# Designing a minibinder against an archaeal gamma carbonic anhydrase family protein

A serine flanked by two glycines marks a loop on the target, a gamma carbonic anhydrase family protein from Archaea. Around it lie more loops, strands bearing leucines and basic residues, and a helix.

Target sequence: MSVIEFEGKKPKIHPSVFLAPGSWVIGDVTLDEDVNVWTNAVIRGDDDTVRVGARTTVLEGCLVEAPTGNPVEVGSDVIISHGATVHGAKVEDGSIIGIGAIVLDNARIGSMCIVGSGALVSPRTEIPPNQLVLGVPAKPVRECKEAEHEYMRKEHERTLSKAKAYKKIYADKQ

Starting minibinder, 76 residues: SDYRERLRYLRDAYANGEMDGFEVYFYHDRLIGNYGSDDEFFDAFMEVLLEMAAESDDPEDREILALMAVSVARMR

In silico complex, binder last:
């Protein structure tokens, strides 16, 4: 069972959610409509709460964890890309956390941001909306372009469609 | 396994104006997905990004390429 109750806290998972084989959802976690969590991703709310908004994608190998005192709030229509870490932070609607990026305690990523692959967002960092965020430590480098948002929207739509297809495939195998 | 050829393509496409600095970012995402388990890939990728930054005459692209190289170095 990849959905784990801990100390009386059971994940609240909307029926439309796709949980791939090998994913783990632990403790005080809420996953809203059409959230999709891919193989080897771990969402863990055993020290504090994790909330994930509608249609958010958590790709393979991600860690989303809420340490004591630093709950995780991930908005709607967010993409957390392969191997990314969201640790005690807030990621607002429509933002993208790139492959292998790390977002640390009490950081806030404003809406519609693109955090580049491998970027490291230091604790307590506040990023305004609509920023391209790169580097170690990560910083806003410019506002996102409309073409960038459009590209990511199309990619996200494809991922949402795949999640629905895989959910049916895995249901049929049971 | 033939990431060197793909990295040459990336550098050449940018130099020829077939990609801008932002499009390089999306192409690198695919490269990481394909070769991200190879330690030597990250060293080679960092080198190519730094070369591209040094040769670019677009100030925004220079900053983006340099920051991408730093991020790639962390992922190794």
């Amino acid at each position: 069972m990849s959905v784990i109750e801990f100390e009386g806290k059971k994940p609240k998972i909307h029926p439309s959610v796709f949980l791939a084989p090998g994913s783990w959802v632990i403790g005080d976690v809420t996953l809203d409509e059409d959230v999709n969590v891919w193989t080897n991703a771990v969402i863990r709310g055993d020290d504090d709460t994790v909330r994930v908004g509608a249609r958010t994608t958590v790709l393979e190998g991600c860690l989303v964890e809420a340490p004591t005192g630093n709950p995780v709030e991930v908005g709607s229509d967010v993409i957390i890309s392969h191997g990314a870490t969201v640790h005690g932070a807030k990621v607002e609607d429509g933002s993208i956390i790139g492959i292998g990026a790390i977002v640390l305690d009490n950081a806030r990523i404003g809406s519609m941001c693109i955090v580049g692959s491998g970027a490291l967002v230091s604790p307590r960092t506040e990023i305004p909306p609509n920023q391209l965020v790169l580097g170690v430590p990560a910083k806003p480098v410019r506002e996102c372009k409309e073409a960038e948002h459009e590209y990511m929207r199309k990619e996200h739509e494809r991922t949402l469609s795949k999640a629905k297809a895989y959910k049916k495939i895995y249901a049929d195998k049971q | 396994s033939d990431y060197r050829e793909r990295l040459r393509y990336l550098r050449d496409a940018y130099a020829n104006g077939e990609m801008d600095g932002f499009e390089v970012y999306f192409y690198h995402d695919r490269l990481i997905g394909n070769y991200g388990s190879d330690d030597e890939f990250f060293d080679a990728f960092m080198e190519v990004l730094l070369e591209m930054a040094a040769e670019s005459d677009d100030p925004e692209d220079r900053e983006i390429l340099a920051l991408m190289a730093v991020s790639v170095a962390r992922m190794r």

Every structure and outcome here reflects a computational model's view of the interface, and none is a laboratory measurement. All mutations are in the binder, and each round starts from the working design, the best so far.

## Binder helices 2 and 4

Round 1 puts valine in place of Phe26 and glutamine in place of Val70, and the modelled interface improves. The starting design has no reliable placement on the target, but now Val26 rests against target Tyr151 and Gln70 hydrogen bonds to the backbone of target Val136. Both mutations enter the working design, with their separate shares unknown.

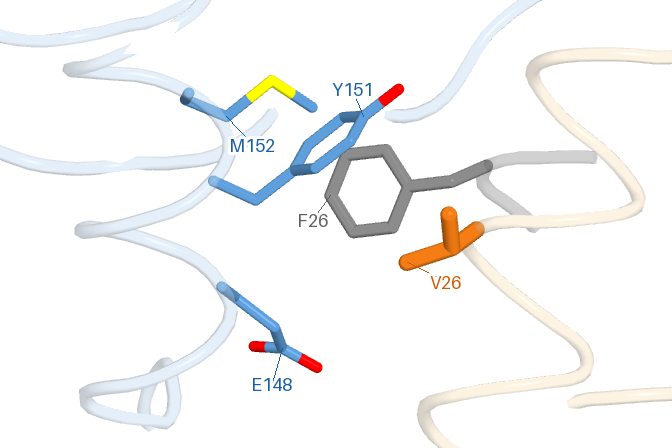
Valine in place of Phe26, with the old side chain gray, the new one orange and target Glu148, Tyr151 and Met152 blue. Dashes in these pictures mark polar contacts in a single prediction; the text counts only contacts that most of the models share.

Leucine in place of Gln70, in round 2, is predicted to be severely damaging. Leucine's side chain cannot hydrogen bond to target Val136, and the binder loses its defined placement, which suggests that this stretch of backbone needs a polar partner. Gln70 stays.

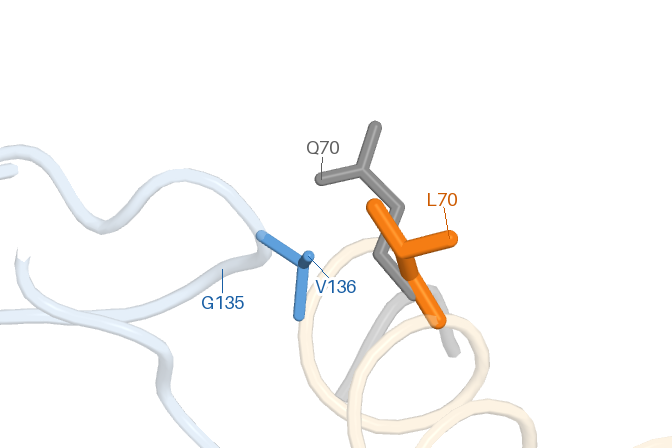
Leucine in place of Gln70, beside target Gly135 and Val136.

With leucine in place of Ile64 and lysine in place of Met68, predicted affinity decreases sharply in round 3. Ile64 ordinarily lies against target Leu134, which Met68 only grazes, and the variant has no convincing binding mode. Either altered branching or a charge beside this hydrophobic strand could be responsible. Neither is kept.

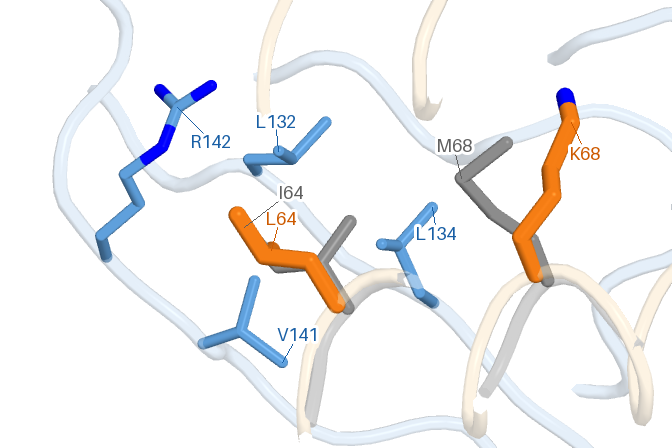
Leucine in place of Ile64 and lysine in place of Met68, overlaid on the earlier pose near target Leu132, Leu134, Val141 and Arg142.

Round 4 tries phenylalanine in place of Tyr25 and arginine in place of Glu60, and the modelled interface deteriorates badly. In the working design, Tyr25 meets target Met152 and Glu60 forms a salt bridge with target Arg142. The variant cannot be placed reliably and is dropped. Repulsion between arginines is a plausible cause, though the missing hydroxyl may also matter.

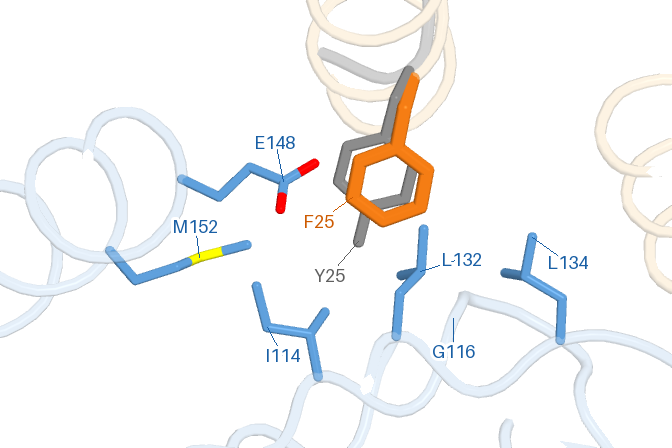
Phenylalanine in place of Tyr25, with target Ile114, Gly116 and Met152 among the residues shown.

Glutamate in place of Ile32 is predicted to be damaging in round 5. Ile32 makes a hydrophobic contact with target Ile99, where a carboxylate would probably be costly to bury. The pose becomes uncertain, and isoleucine remains.

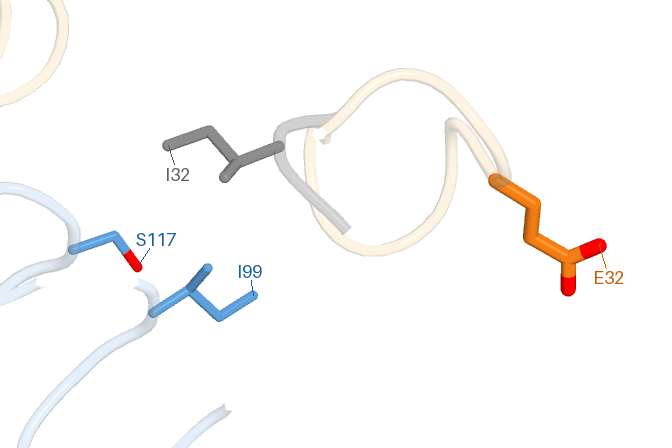
Glutamate in place of Ile32, overlaid on the earlier pose beside target Ile99 and Ser117.

In round 6, arginine in place of Phe22 decreases predicted affinity. The ring sits against Ala147 and Glu148 on the target's helix, while the arginine variant finds no clear position. A flexible, charged side chain seems a poor substitute for that flat surface, so Phe22 is retained.

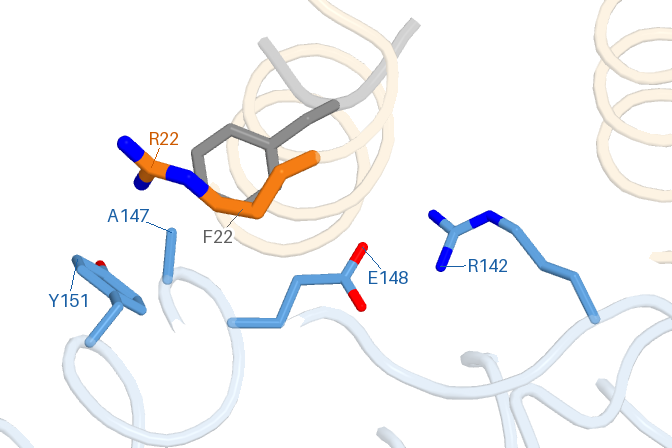
Arginine in place of Phe22, near target Arg142, Ala147, Glu148 and Tyr151.

Round 7 combines isoleucine in place of Tyr25 with lysine in place of Ile64, a pair predicted to be highly damaging. The original residues contact target Met152 and Leu134, respectively, and no dependable pose survives their replacement. Lysine facing a nonpolar strand is a likely difficulty, but it is not tested alone. Both are discarded.

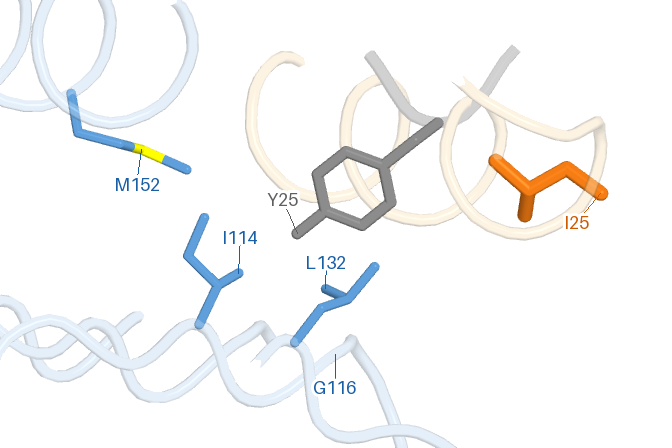
Isoleucine in place of Tyr25, near target Ile114, Gly116, Leu132 and Met152.

## The target's loops and neighbouring helix

Glycine in place of Ser71 increases predicted affinity in round 8. Serine contacts target Gly118 and hydrogen bonds to the backbone of target Gly135, whereas glycine only brushes these loops. In exchange, binder Gln70 gains packing against target Val136, and binder Met75 against target Ser117. Removing the side chain may let helix 4 settle closer, outweighing the lost hydrogen bond. Gly71 is carried forward.

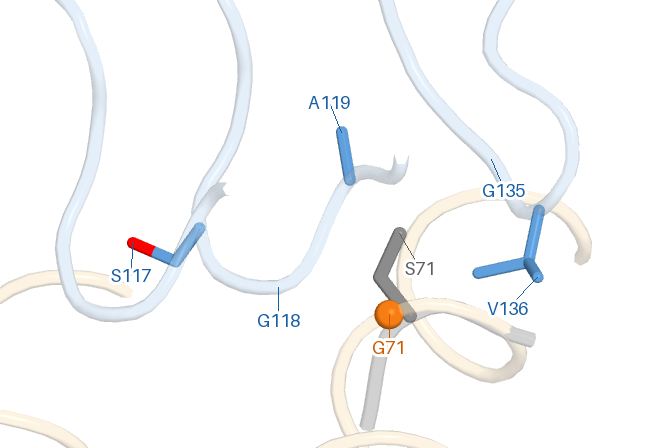
Glycine in place of Ser71, facing target Ser117, Gly118, Ala119, Gly135 and Val136.

Round 9 puts leucine in place of Gly33, and the modelled interface improves greatly. Glycine scarcely reaches target Ile99, but leucine lies against both Ile99 and His82, apparently filling vacant space with nonpolar surface. Other contacts shift too: binder Phe22 gains target Met152 and binder Asp29 gains target Ile99, while binder Ile32 and Leu67 leave target Ile99 and Val141, respectively. Leu33 joins the working design.

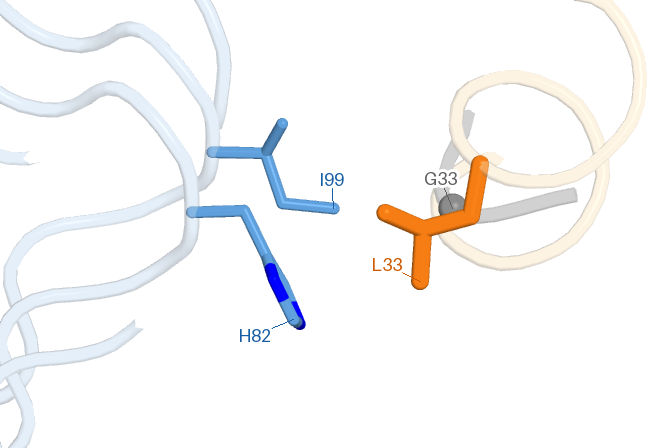
Leucine in place of Gly33, beside target His82 and Ile99.

Histidine in place of Phe22 and phenylalanine in place of Gly71 make predicted affinity decrease steeply in round 10. Phe22 by now spans target Glu148, Tyr151 and Met152, and Gly71 skims the loops. Histidine may pack less well, or a ring at position 71 may force the helix away. The variant has no trustworthy placement and is set aside.

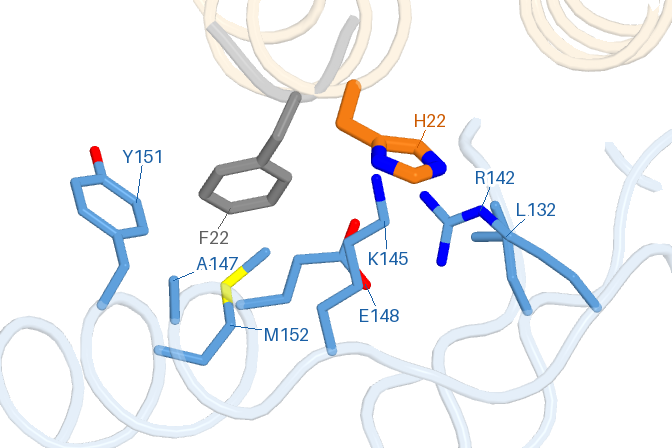
Histidine in place of Phe22, overlaid on the earlier pose with target residues including Glu148, Tyr151 and Met152.

## The binder's scaffold and the surface around target Gly116

Round 11 introduces leucine in place of Phe45 and alanine in place of Glu55, which together are predicted to be advantageous. Neither helix 3 position has a consistent target contact before or after, so contacts do not explain the gain. Both are adopted.

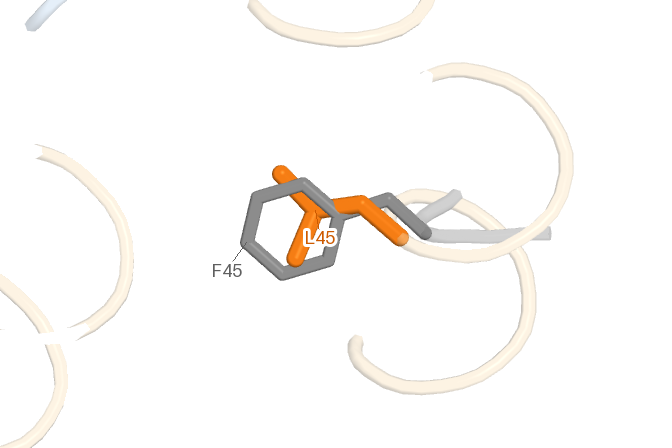
Leucine in place of Phe45, with no target residue near enough to draw.

Phenylalanine in place of both Tyr25 and Tyr35 is predicted to be tolerated in round 12, with essentially no change. Tyr25 now rests on target Gly116 and hydrogen bonds to the backbone and side chain of target Ser117. Phe25 gives up those bonds but touches target Ile114 as well as Gly116, perhaps compensating. Position 35 makes no lasting contact. This casts suspicion on Arg60 in round 4, although the design has changed since. The tyrosines stay.

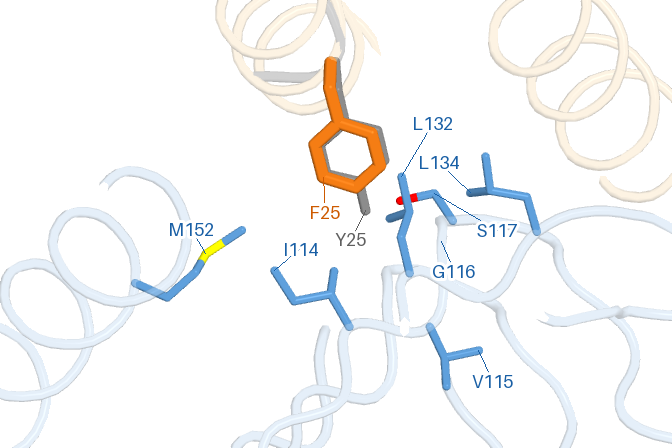
Phenylalanine in place of Tyr25, with target residues including Ile114, Gly116 and Ser117.

In round 13, leucine in place of Tyr25 leaves predicted affinity about level. Leucine loses the bonds to target Ser117 and only grazes target Leu132 and Leu134. Meanwhile binder Met68 gains packing against target Leu134, and binder Gln70 loses it against target Gly135. The tyrosine's hydrogen bonds appear dispensable in this setting, but the working design is unchanged.

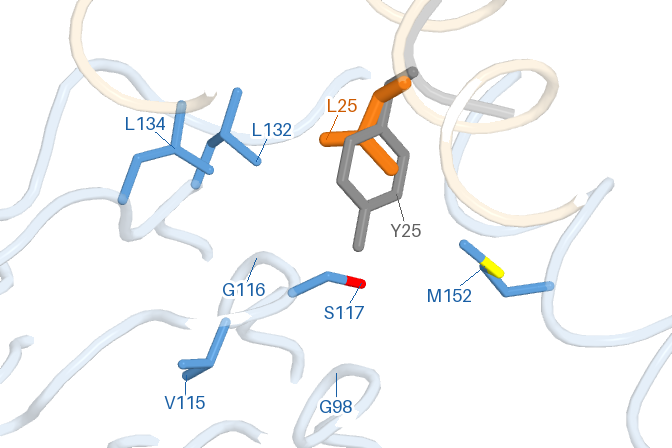
Leucine in place of Tyr25, with target residues including Ser117, Leu132 and Leu134.

With alanine in place of both Glu5 and Gly21, the modelled interface improves in round 14. Neither position engages the target steadily in either form. Alanine favors helices more than glycine does and might stabilize the binder, but the contacts offer no explanation. Both alanines are kept.

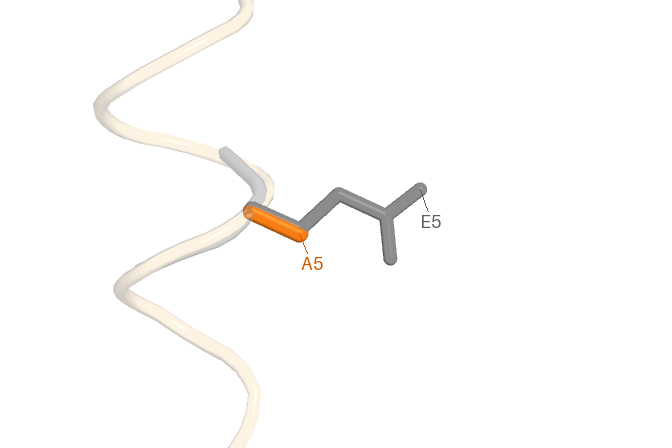
Alanine in place of Glu5, with no target residue close enough to show.

## The helical contact face and its supporting positions

Round 15 puts valine in place of Ile64 and alanine in place of Gly71, and predicted affinity decreases. The shorter valine keeps target Leu134 but loses Leu132. Alanine presses on target Gly118, where glycine makes only light contact, and binder Met75 loses target Ser117, reversing a gain from round 8. Too little bulk at 64, too much at 71, or both could account for this. Neither mutation is retained.

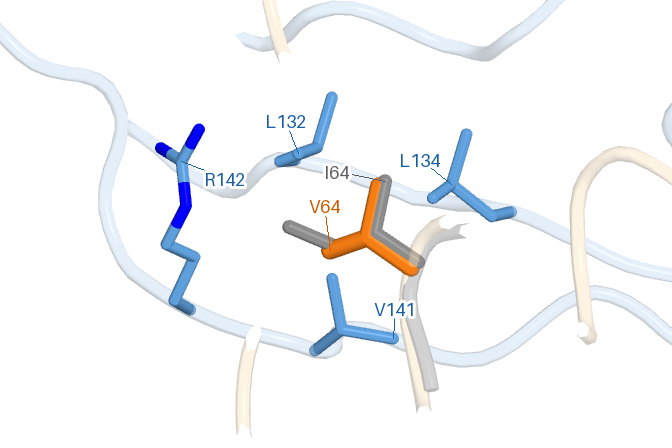
Valine in place of Ile64, near target Leu132, Leu134, Val141 and Arg142.

Serine in place of Asp57 and phenylalanine in place of Leu65, in round 16, are predicted to be tolerated without benefit. Neither position holds a target contact before or after, although binder Met68 gains one with target Leu134. The pair is not carried forward.

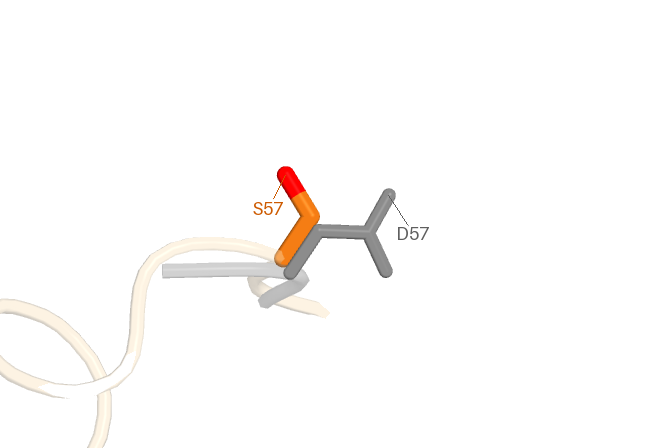
Serine in place of Asp57, with no target residue within drawing range.

Round 17 pairs asparagine in place of Asp29 with alanine in place of Met75, and the modelled interface deteriorates. Asparagine preserves the packing against target Ile99 and the hydrogen bond to target Ser117. Methionine covers target Ile99, Ser117 and Gly118, while alanine hardly reaches Gly118. That lost packing is the likelier cause, though removing the charge at 29 may contribute. Both original residues stay.

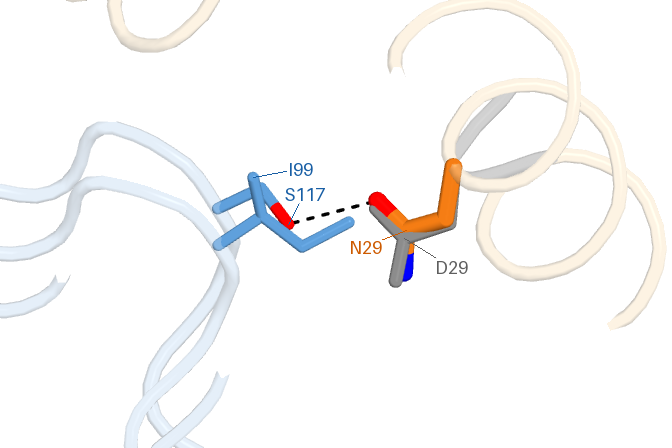
Asparagine in place of Asp29, beside target Ile99 and Ser117.

With methionine in place of Leu10, predicted affinity holds about steady in round 18. Neither side chain makes persistent contact with the target from this helix 1 position, and Leu10 remains.

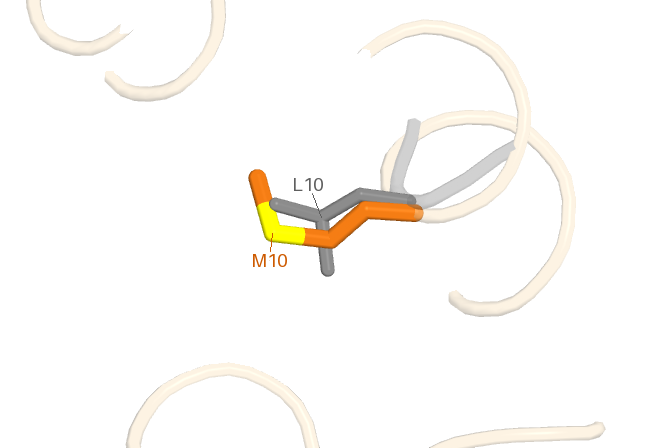
Methionine in place of Leu10, with no target residue near enough to appear.

## The whole interface

The best design is the one from round 14. It carries Ala5, Ala21, Val26, Leu33, Leu45, Ala55, Gln70 and Gly71, and its interface is confidently modelled and predicted to be far better than that of the start.

Final sequence: SDYRARLRYLRDAYANGEMDAFEVYVYHDRLILNYGSDDEFFDALMEVLLEMAAASDDPEDREILALMAQGVARMR

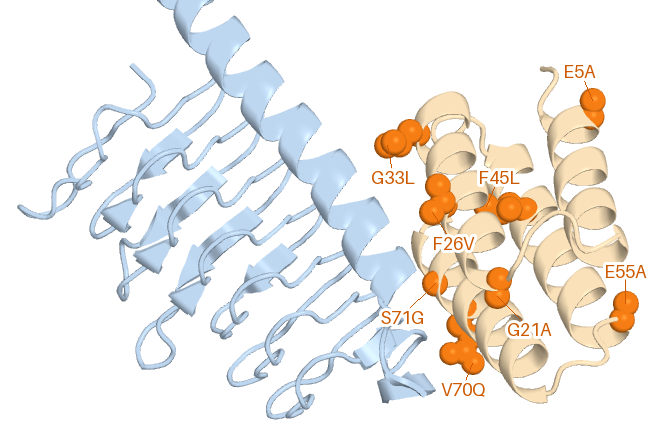
The final complex, with the target pale blue, the binder pale orange and side chains that differ from the start as orange spheres.

The predictions favor a binder that presents two helices to this site. On helix 2, they favor a hydrophobic side chain such as leucine at 33, against target His82 and Ile99, the clearest gain from a single mutation. Phenylalanine at 22 and valine at 26 cover the target's helix around Tyr151, and a hydrogen-bonding residue at 29 meets target Ser117. Position 25 accepts tyrosine, phenylalanine or leucine in the later designs.

On helix 4, the predictions favor glutamine at 70 for the backbone of target Val136, and glycine at 71 where the loops come close. Paired mutations suggest, less firmly, an acid at 60 for target Arg142, isoleucine at 64 for target Leu132 and Leu134, and a long nonpolar side chain at 75. Several modelled contacts remain untested: binder Arg30 with target Tyr151, binder Glu63 with target Lys139, binder Leu67 with target Leu134, and binder Arg74 with the backbones of target Gly100 and Gly118.

The predictions disfavor leucine at 70, arginine at 22 and glutamate at 32. On the evidence of paired mutations, they also argue against lysine beside the target's leucines, positive charge opposite target Arg142, and added bulk at 71.